Designing a minibinder against a bacterial TPP-binding domain protein

The target is a bacterial protein containing the N-terminal TPP-binding domain of thiamine pyrophosphate enzymes: MTTQTRHWSHDVFAEMKARDIQTVATIPDGGLTQLLNMVVADKDMRLVTLSTEEEGVGVATGQWLGGKRAMIAMQSSGVGNCINALGIPVTMRAPCLMLVTMRGQWGEFNPWQVPMGMATRTVLEAVGVRCFPVEHAAEIGETFAAAADIAFHGRLSAAVLVSQRVIGAKGFGQK

The starting minibinder has 64 residues: MRRFLSDEEREELIAAIRKKFRKKFKDVDDIFDNPEQASEALRFIRKELDKAFGDQLEAEDDLD

A model of the two together, with the target as the first chain:
Amino acid sequence: MTTQTRHWSHDVFAEMKARDIQTVATIPDGGLTQLLNMVVADKDMRLVTLSTEEEGVGVATGQWLGGKRAMIAMQSSGVGNCINALGIPVTMRAPCLMLVTMRGQWGEFNPWQVPMGMATRTVLEAVGVRCFPVEHAAEIGETFAAAADIAFHGRLSAAVLVSQRVIGAKGFGQK
Amino acid sequence: MRRFLSDEEREELIAAIRKKFRKKFKDVDDIFDNPEQASEALRFIRKELDKAFGDQLEAEDDLD
């Protein structure tokens, strides 16, 4: 019997479909490639490519005001660009769901990634975002589902922080 | 200046912002076709929050 191991993005995508999350606002990152390809290929979903990550907060809040669900996907270095804007959904008690691929952690070789990577959870929590760190690929789907339910049912800001251990230290091609 | 909204005050604020948002952005899909529209949505919501808390310029912006 052949057991197929699939990338964690399939689990997240399934949870997105189950919750009718129709829009992903992003600045693409290598750790997100498989997930974003599935979003682009789905006829009921839309990928919004941002020029700066704070715009994703506008997409998420605007979609919710319009009766739809959106999420934001970015690398941890982009979180710093969102901090002020995240005060908006926190103040409104509007849902804001983020998926963050972490850098500046496990085996990070690029020193420019370390300051924001080390600070990501702390600064998100400081502005009122509930963080859900995940260290293992097998847990990402259920962690995402839990965060999404808190965001959309609780009308809160939630961020899933996908560990660099899962994403890979050398940008997904060590060899 | 208020520090907190009651739950009722917050829902009234959201309803007012939603109404104005839907008038300005009648086709939600159109506001996300490019980064400029995403930026416009963010600025609009921020401006409405500033108005709701009385934190805006002394008068309407008439900058050239």

The target site centres on a helix bearing acidic Glu54 and Glu55, then Gly58, Val59, Thr61, Gly62, Trp64 and Leu65. Another helix contributes Ile88, Thr91 and Met92, a strand runs from Arg46 to Leu50, and loops supply basic Lys68, Arg93 and Arg155.

All structures and binding effects here are computed, and none has been measured. Each step makes one or two swaps in the incumbent, the best design so far.

Step 1. What do P35G and S39A, both in the binder's third helix, do to the starting design?

Result: The modelled interaction gets stronger. The start has no reliable placement on the target, but now Gly35 forms a backbone-to-backbone hydrogen bond with target Thr49, and Ala39 rests against target Glu55. Unlike proline, glycine is flexible and has a backbone NH, which may ease the approach to the strand, though neither swap is tested alone. Both are kept.

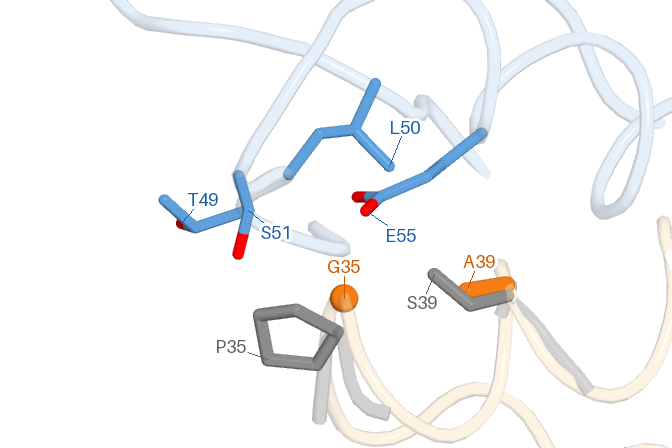
P35G and S39A near target Thr49, Leu50, Ser51 and Glu55, with old side chains gray, new ones orange and target residues blue. In every panel, a dashed line is a polar contact in that particular model; the text follows the consensus of the predictions, so the two can differ.

Step 2. What follows from R10D in the first helix and N34W in a loop?

Result: The pair is predicted to weaken binding. Binder Arg10 had lain against target Met92 and Arg93 and hydrogen-bonded to the Thr91 backbone, while binder Asn34 only grazed the strand. Aspartate might seem a better neighbour for target Arg93, yet this variant cannot be placed reliably. The incumbent stays.

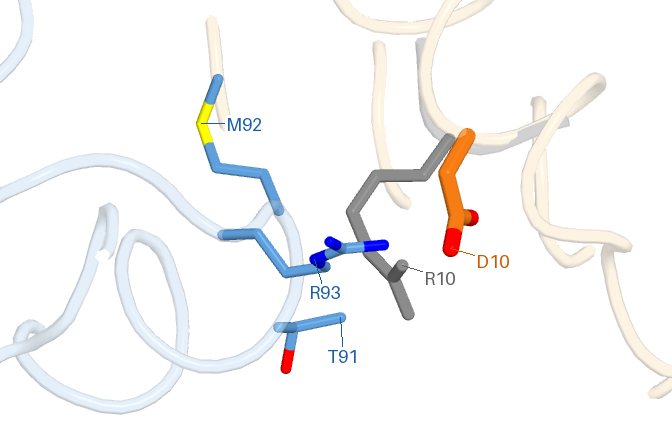
R10D with target Thr91, Met92 and Arg93.

Step 3. How does R22L, further along the first helix, fare?

Result: It is expected to enhance affinity and is carried forward. Arg22 had hydrogen-bonded to the backbone of target Leu65 and leaned on Gly66, whereas leucine only brushes them. The contacts alone do not explain the gain.

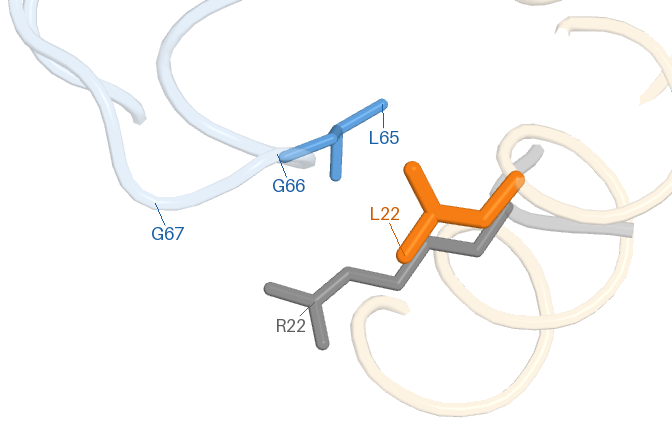
R22L beside target Leu65, Gly66 and Gly67.

Step 4. What if R10G removes that position's side chain altogether?

Result: The modelled interaction gets weaker. Gly10 makes no lasting contact where arginine lay against target Met92 and Arg93, although binder Met1 and Arg3 now reach the target. Arginine's long side chain seems worth the nearby like charge, and glycine may also loosen the helix. Arg10 stays.

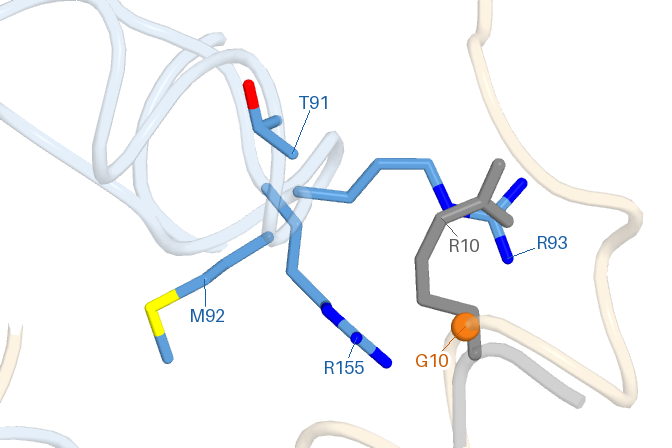
R10G near target Thr91, Met92, Arg93 and Arg155.

Step 5. What does R2V do in the binder's opening loop?

Result: Predicted binding is essentially unchanged. Neither arginine nor valine holds a contact with the target here, which probably explains the indifference. The swap is not adopted.

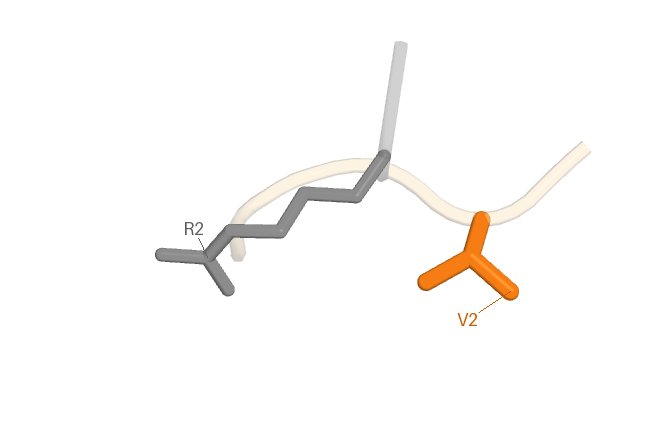
R2V, with the old binder laid onto the new pose and no target residue near enough to draw.

Step 6. How does the first helix take a neutral polar residue, with L22Q?

Result: The swap is expected to reduce affinity, so Leu22 remains. Glutamine restores the hydrogen bond to the backbone of target Leu65, which leucine merely skims. Both residues that make this bond thus trail leucine, perhaps because it does not repay the cost of stripping water from polar groups.

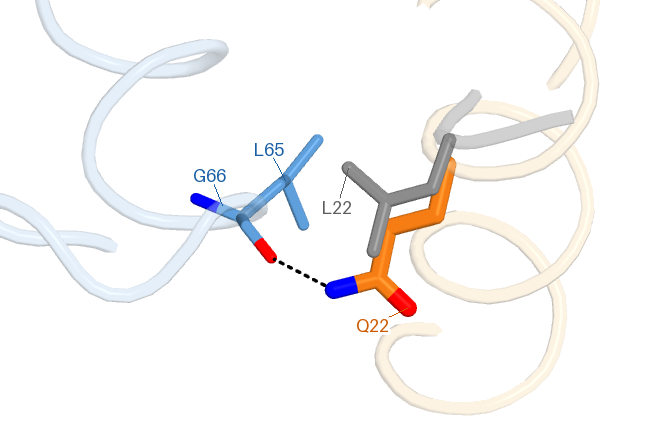
L22Q beside target Leu65 and Gly66.

Step 7. What happens when R10Y is paired with F32L in the second helix?

Result: Binding is predicted to weaken, and both are dropped. Tyr10 keeps contact with target Arg93 but loses Met92. Phe32 had covered target Gly58, Val59, Gly62 and Gln63; leucine keeps Gln63 and turns toward Thr23, Arg46 and Val48. Binder Asp33 also loses its salt bridge to target Arg46. New packing elsewhere apparently fails to compensate, and either swap could be responsible.

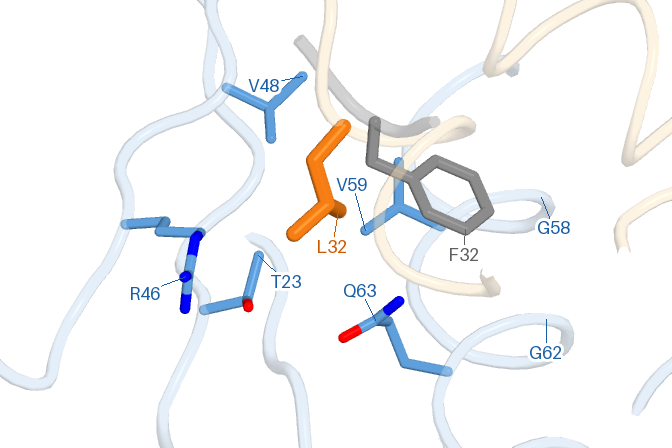
F32L among target Thr23, Arg46, Val48, Val59 and Gln63.

Step 8. What about F32A together with the loop swap N34S?

Result: The modelled interaction gets stronger, and both join the incumbent. Ala32 gives up phenylalanine's place on the target helix and lightly touches the strands, while Ser34 grazes target Val48 and Thr49 as asparagine did. Binder Ile31 now settles on target Val59 and Gly62, and binder Asp29 against target Arg46. Removing the ring may let these neighbours seat better, though serine could share the credit.

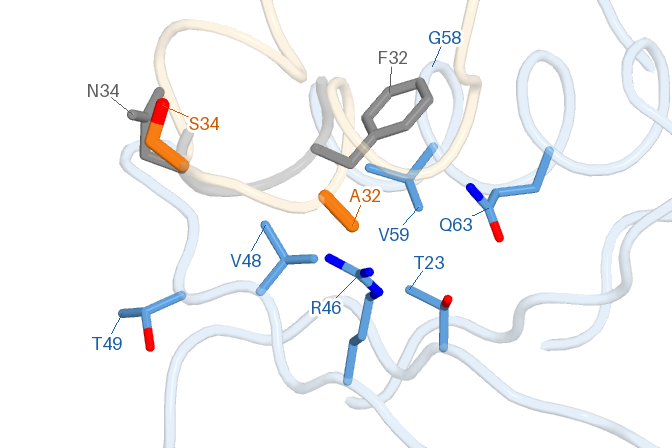
F32A and N34S with target Arg46, Val48, Thr49, Val59 and Gln63.

Step 9. What comes of shortening a third-helix side chain with L49V?

Result: It is predicted to strengthen binding and is kept. Leu49 touched target Ile88 and Met92, and valine retains only Met92. However, binder Arg46 gains a hydrogen bond to target Asn84, and binder Phe53 meets target Thr91. The smaller residue may let the helix fit better along its length.

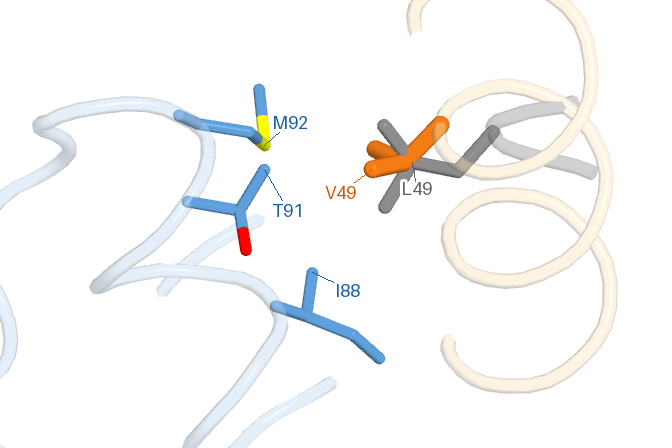
L49V near target Ile88, Thr91 and Met92.

Step 10. And I45T, one turn away on the same helix?

Result: The modelled interaction gets much weaker. Ile45 spans target Thr61 and Leu65, but threonine reaches only Thr61. It probably both leaves a gap and puts a hydroxyl in largely nonpolar surroundings. Isoleucine stays.

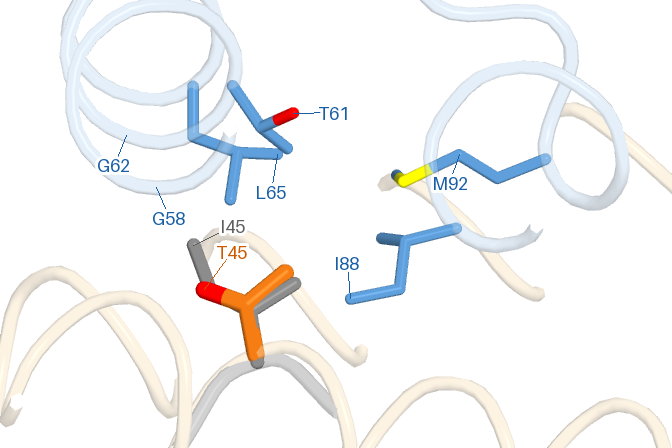
I45T among target Thr61, Leu65, Ile88 and Met92.

Step 11. What do R18I in the first helix and G35R in the third do together?

Result: They are expected to reduce affinity sharply and are discarded. Ile18 still touches target Leu65 but cannot make arginine's hydrogen bond to its backbone. Arg35 bonds to the backbone of target Thr49, which glycine by now only grazes, yet binder Ala38 leaves target Glu55 and binder Leu42 leaves target Ala85. The lost bond, a displaced third helix or both could account for the drop.

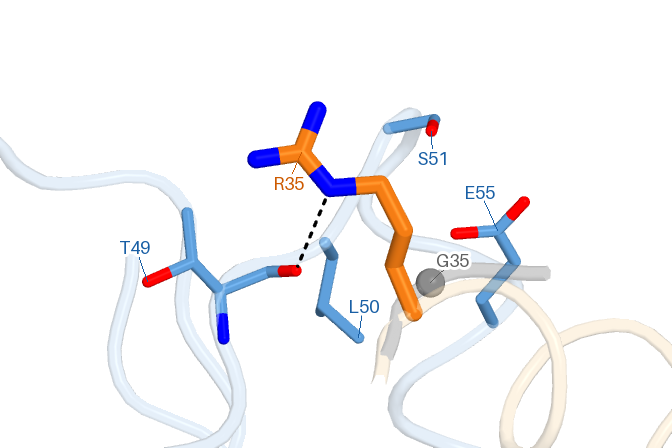
G35R near target Thr49, Leu50, Ser51 and Glu55.

Step 12. How does the third helix respond to A38Y and F53W?

Result: Predicted binding weakens greatly, so the incumbent stands. Tyr38 trades alanine's contact with target Glu55 for Val48, Leu50 and Val59, while Trp53 keeps target Thr91 but loses Met92. Binder Ile31 comes off target Val59 and Gly62, and the salt bridge from binder Arg46 to target Glu54 breaks. Added bulk at either position may be prying the surfaces apart.

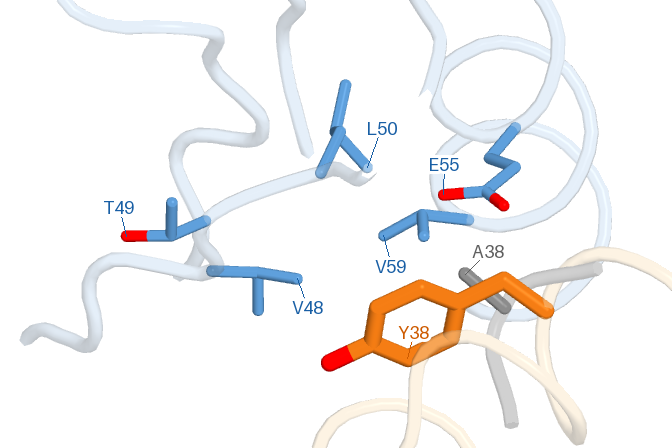
A38Y with target Val48, Leu50, Glu55 and Val59.

Step 13. What does A32Y do on its own in the second helix?

Result: The modelled interaction gets weaker, and Ala32 stays. Where alanine rested on target Arg46, tyrosine reaches Val48, Val59 and Gln63 and hydrogen-bonds to the Gly58 backbone. But binder Val28, Asp29 and Ile31 lose their packing against target Lys68, Arg46 and Val59, respectively. As step 8 suggested, a ring here seems to make its contacts at its neighbours' expense.

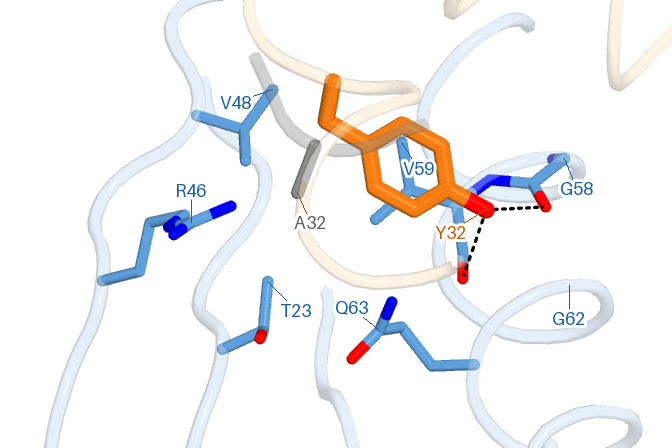
A32Y among target Arg46, Val48, Gly58, Val59 and Gln63.

Step 14. What is the effect of I14Y in the first helix?

Result: A large reduction in affinity is expected, and the swap is rejected. Tyrosine keeps isoleucine's partners, target Trp64 and Met92, adds Leu65 and Arg155, and hydrogen-bonds to Trp64. Meanwhile binder Ile45 loses target Leu65 and binder Val49 loses target Met92. The ring plausibly crowds the third helix off a patch that the two helices share.

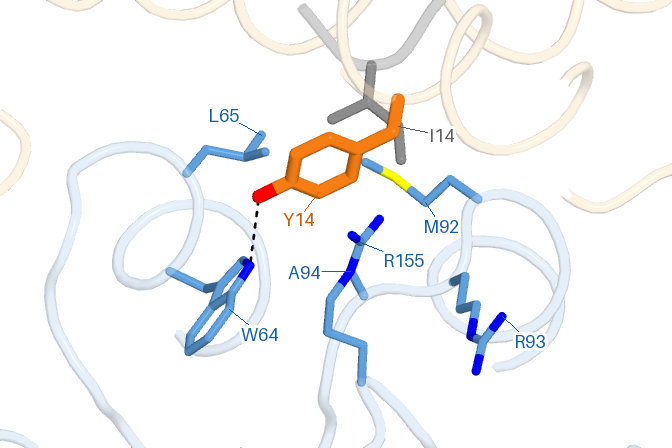
I14Y with target Trp64, Leu65, Met92 and Arg155.

Step 15. How does I45V, which removes one carbon, compare with the incumbent?

Result: It is predicted to weaken binding, so Ile45 is retained. Valine keeps target Thr61 but exchanges Leu65 for Ile88, and nearby packing rearranges. Both shorter residues tried here miss target Leu65, which suggests that reach matters. Valine's smaller penalty than threonine's suggests that nonpolar character matters too.

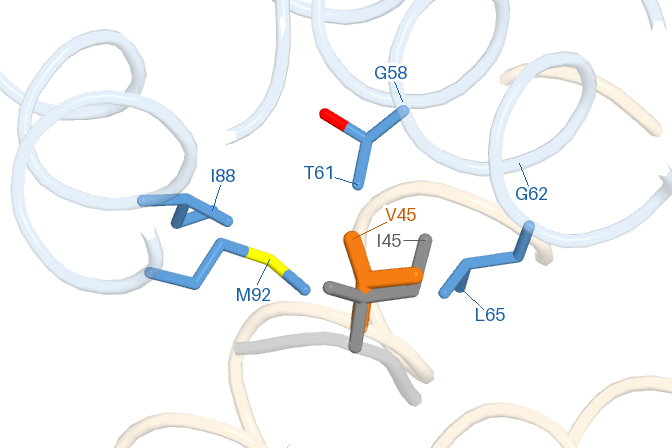
I45V among target Thr61, Leu65, Ile88 and Met92.

Step 16. What happens with S34I in the loop and A39K in the third helix?

Result: The modelled interaction gets far weaker, and neither is kept. Ile34 loses serine's light touch on target Val48. Lys39 lies against target Glu55 as alanine did, with no salt bridge despite the opposite charges. Binder Val28 slips off target Lys68, and binder Ile31 off target Val59 and Gly62, so one or both larger residues may shift the second helix.

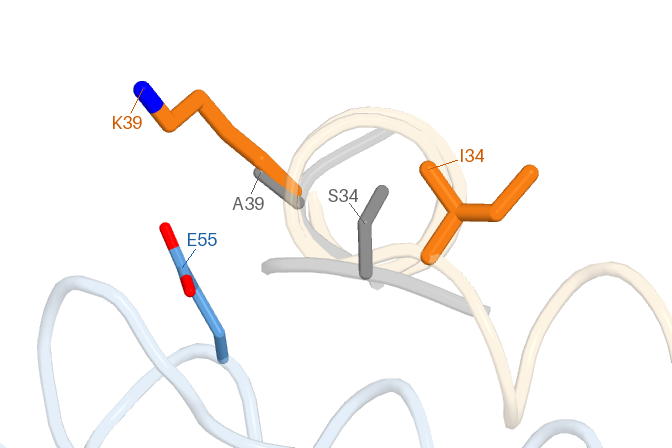
A39K and S34I with target Glu55.

Step 17. What do I14V in the first helix and D33K in the second bring?

Result: Together they are expected to enhance affinity, and both are kept. Val14 holds the same partners as isoleucine, target Trp64 and Met92. Lys33 just reaches target Val48, where aspartate had no persistent contact, and binder Arg10 loses its hydrogen bond to the backbone of target Thr91. These changes do not explain the gain, and neither swap can be credited alone.

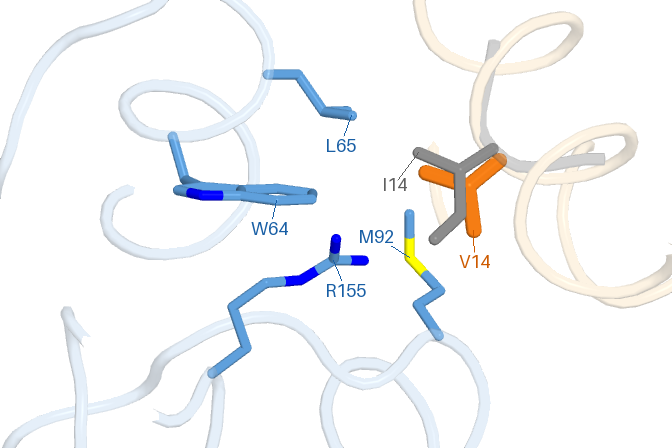
I14V near target Trp64, Leu65, Met92 and Arg155.

The best design overall carries I14V, R22L, F32A, D33K, N34S, P35G, S39A and L49V. Its interface is modelled with confidence, and it is predicted to bind far more strongly than the start: MRRFLSDEEREELVAAIRKKFLKKFKDVDDIAKSGEQAAEALRFIRKEVDKAFGDQLEAEDDLD

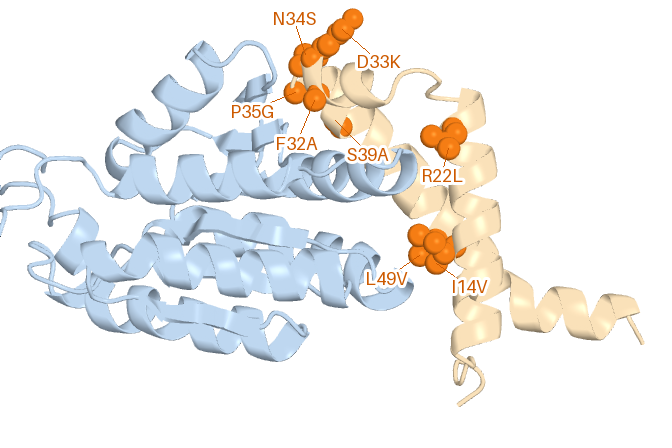
The final complex, with the target pale blue, the binder pale orange and side chains that differ from the start as orange spheres.

What, then, does this target want? The predictions favor a nonpolar core of closely matched sizes: binder Val14 and Val49 on target Met92, and binder Ile45 reaching target Thr61 and Leu65. Binder Phe21, Ile31, Leu42 and Phe53 extend that surface. Around it, binder Arg10 lies along target Met92 and Arg93, and binder Arg18 bonds to the backbone of target Leu65. Binder Glu11, Asp29 and Arg46, never themselves swapped, form salt bridges with target Arg155, with Arg46 and Lys68, and with Glu54, respectively.

The predictions also favor small residues at binder positions 32, 34, 35, 38 and 39, near the target strand and Glu55, though most of that evidence comes from paired swaps. At position 22 they prefer leucine to the polar residues tried. They argue against tyrosine at 14 or 32, a shorter or polar residue at 45, and giving up Arg10. Above all, they disfavor bulky side chains that gain contacts while unseating their neighbours.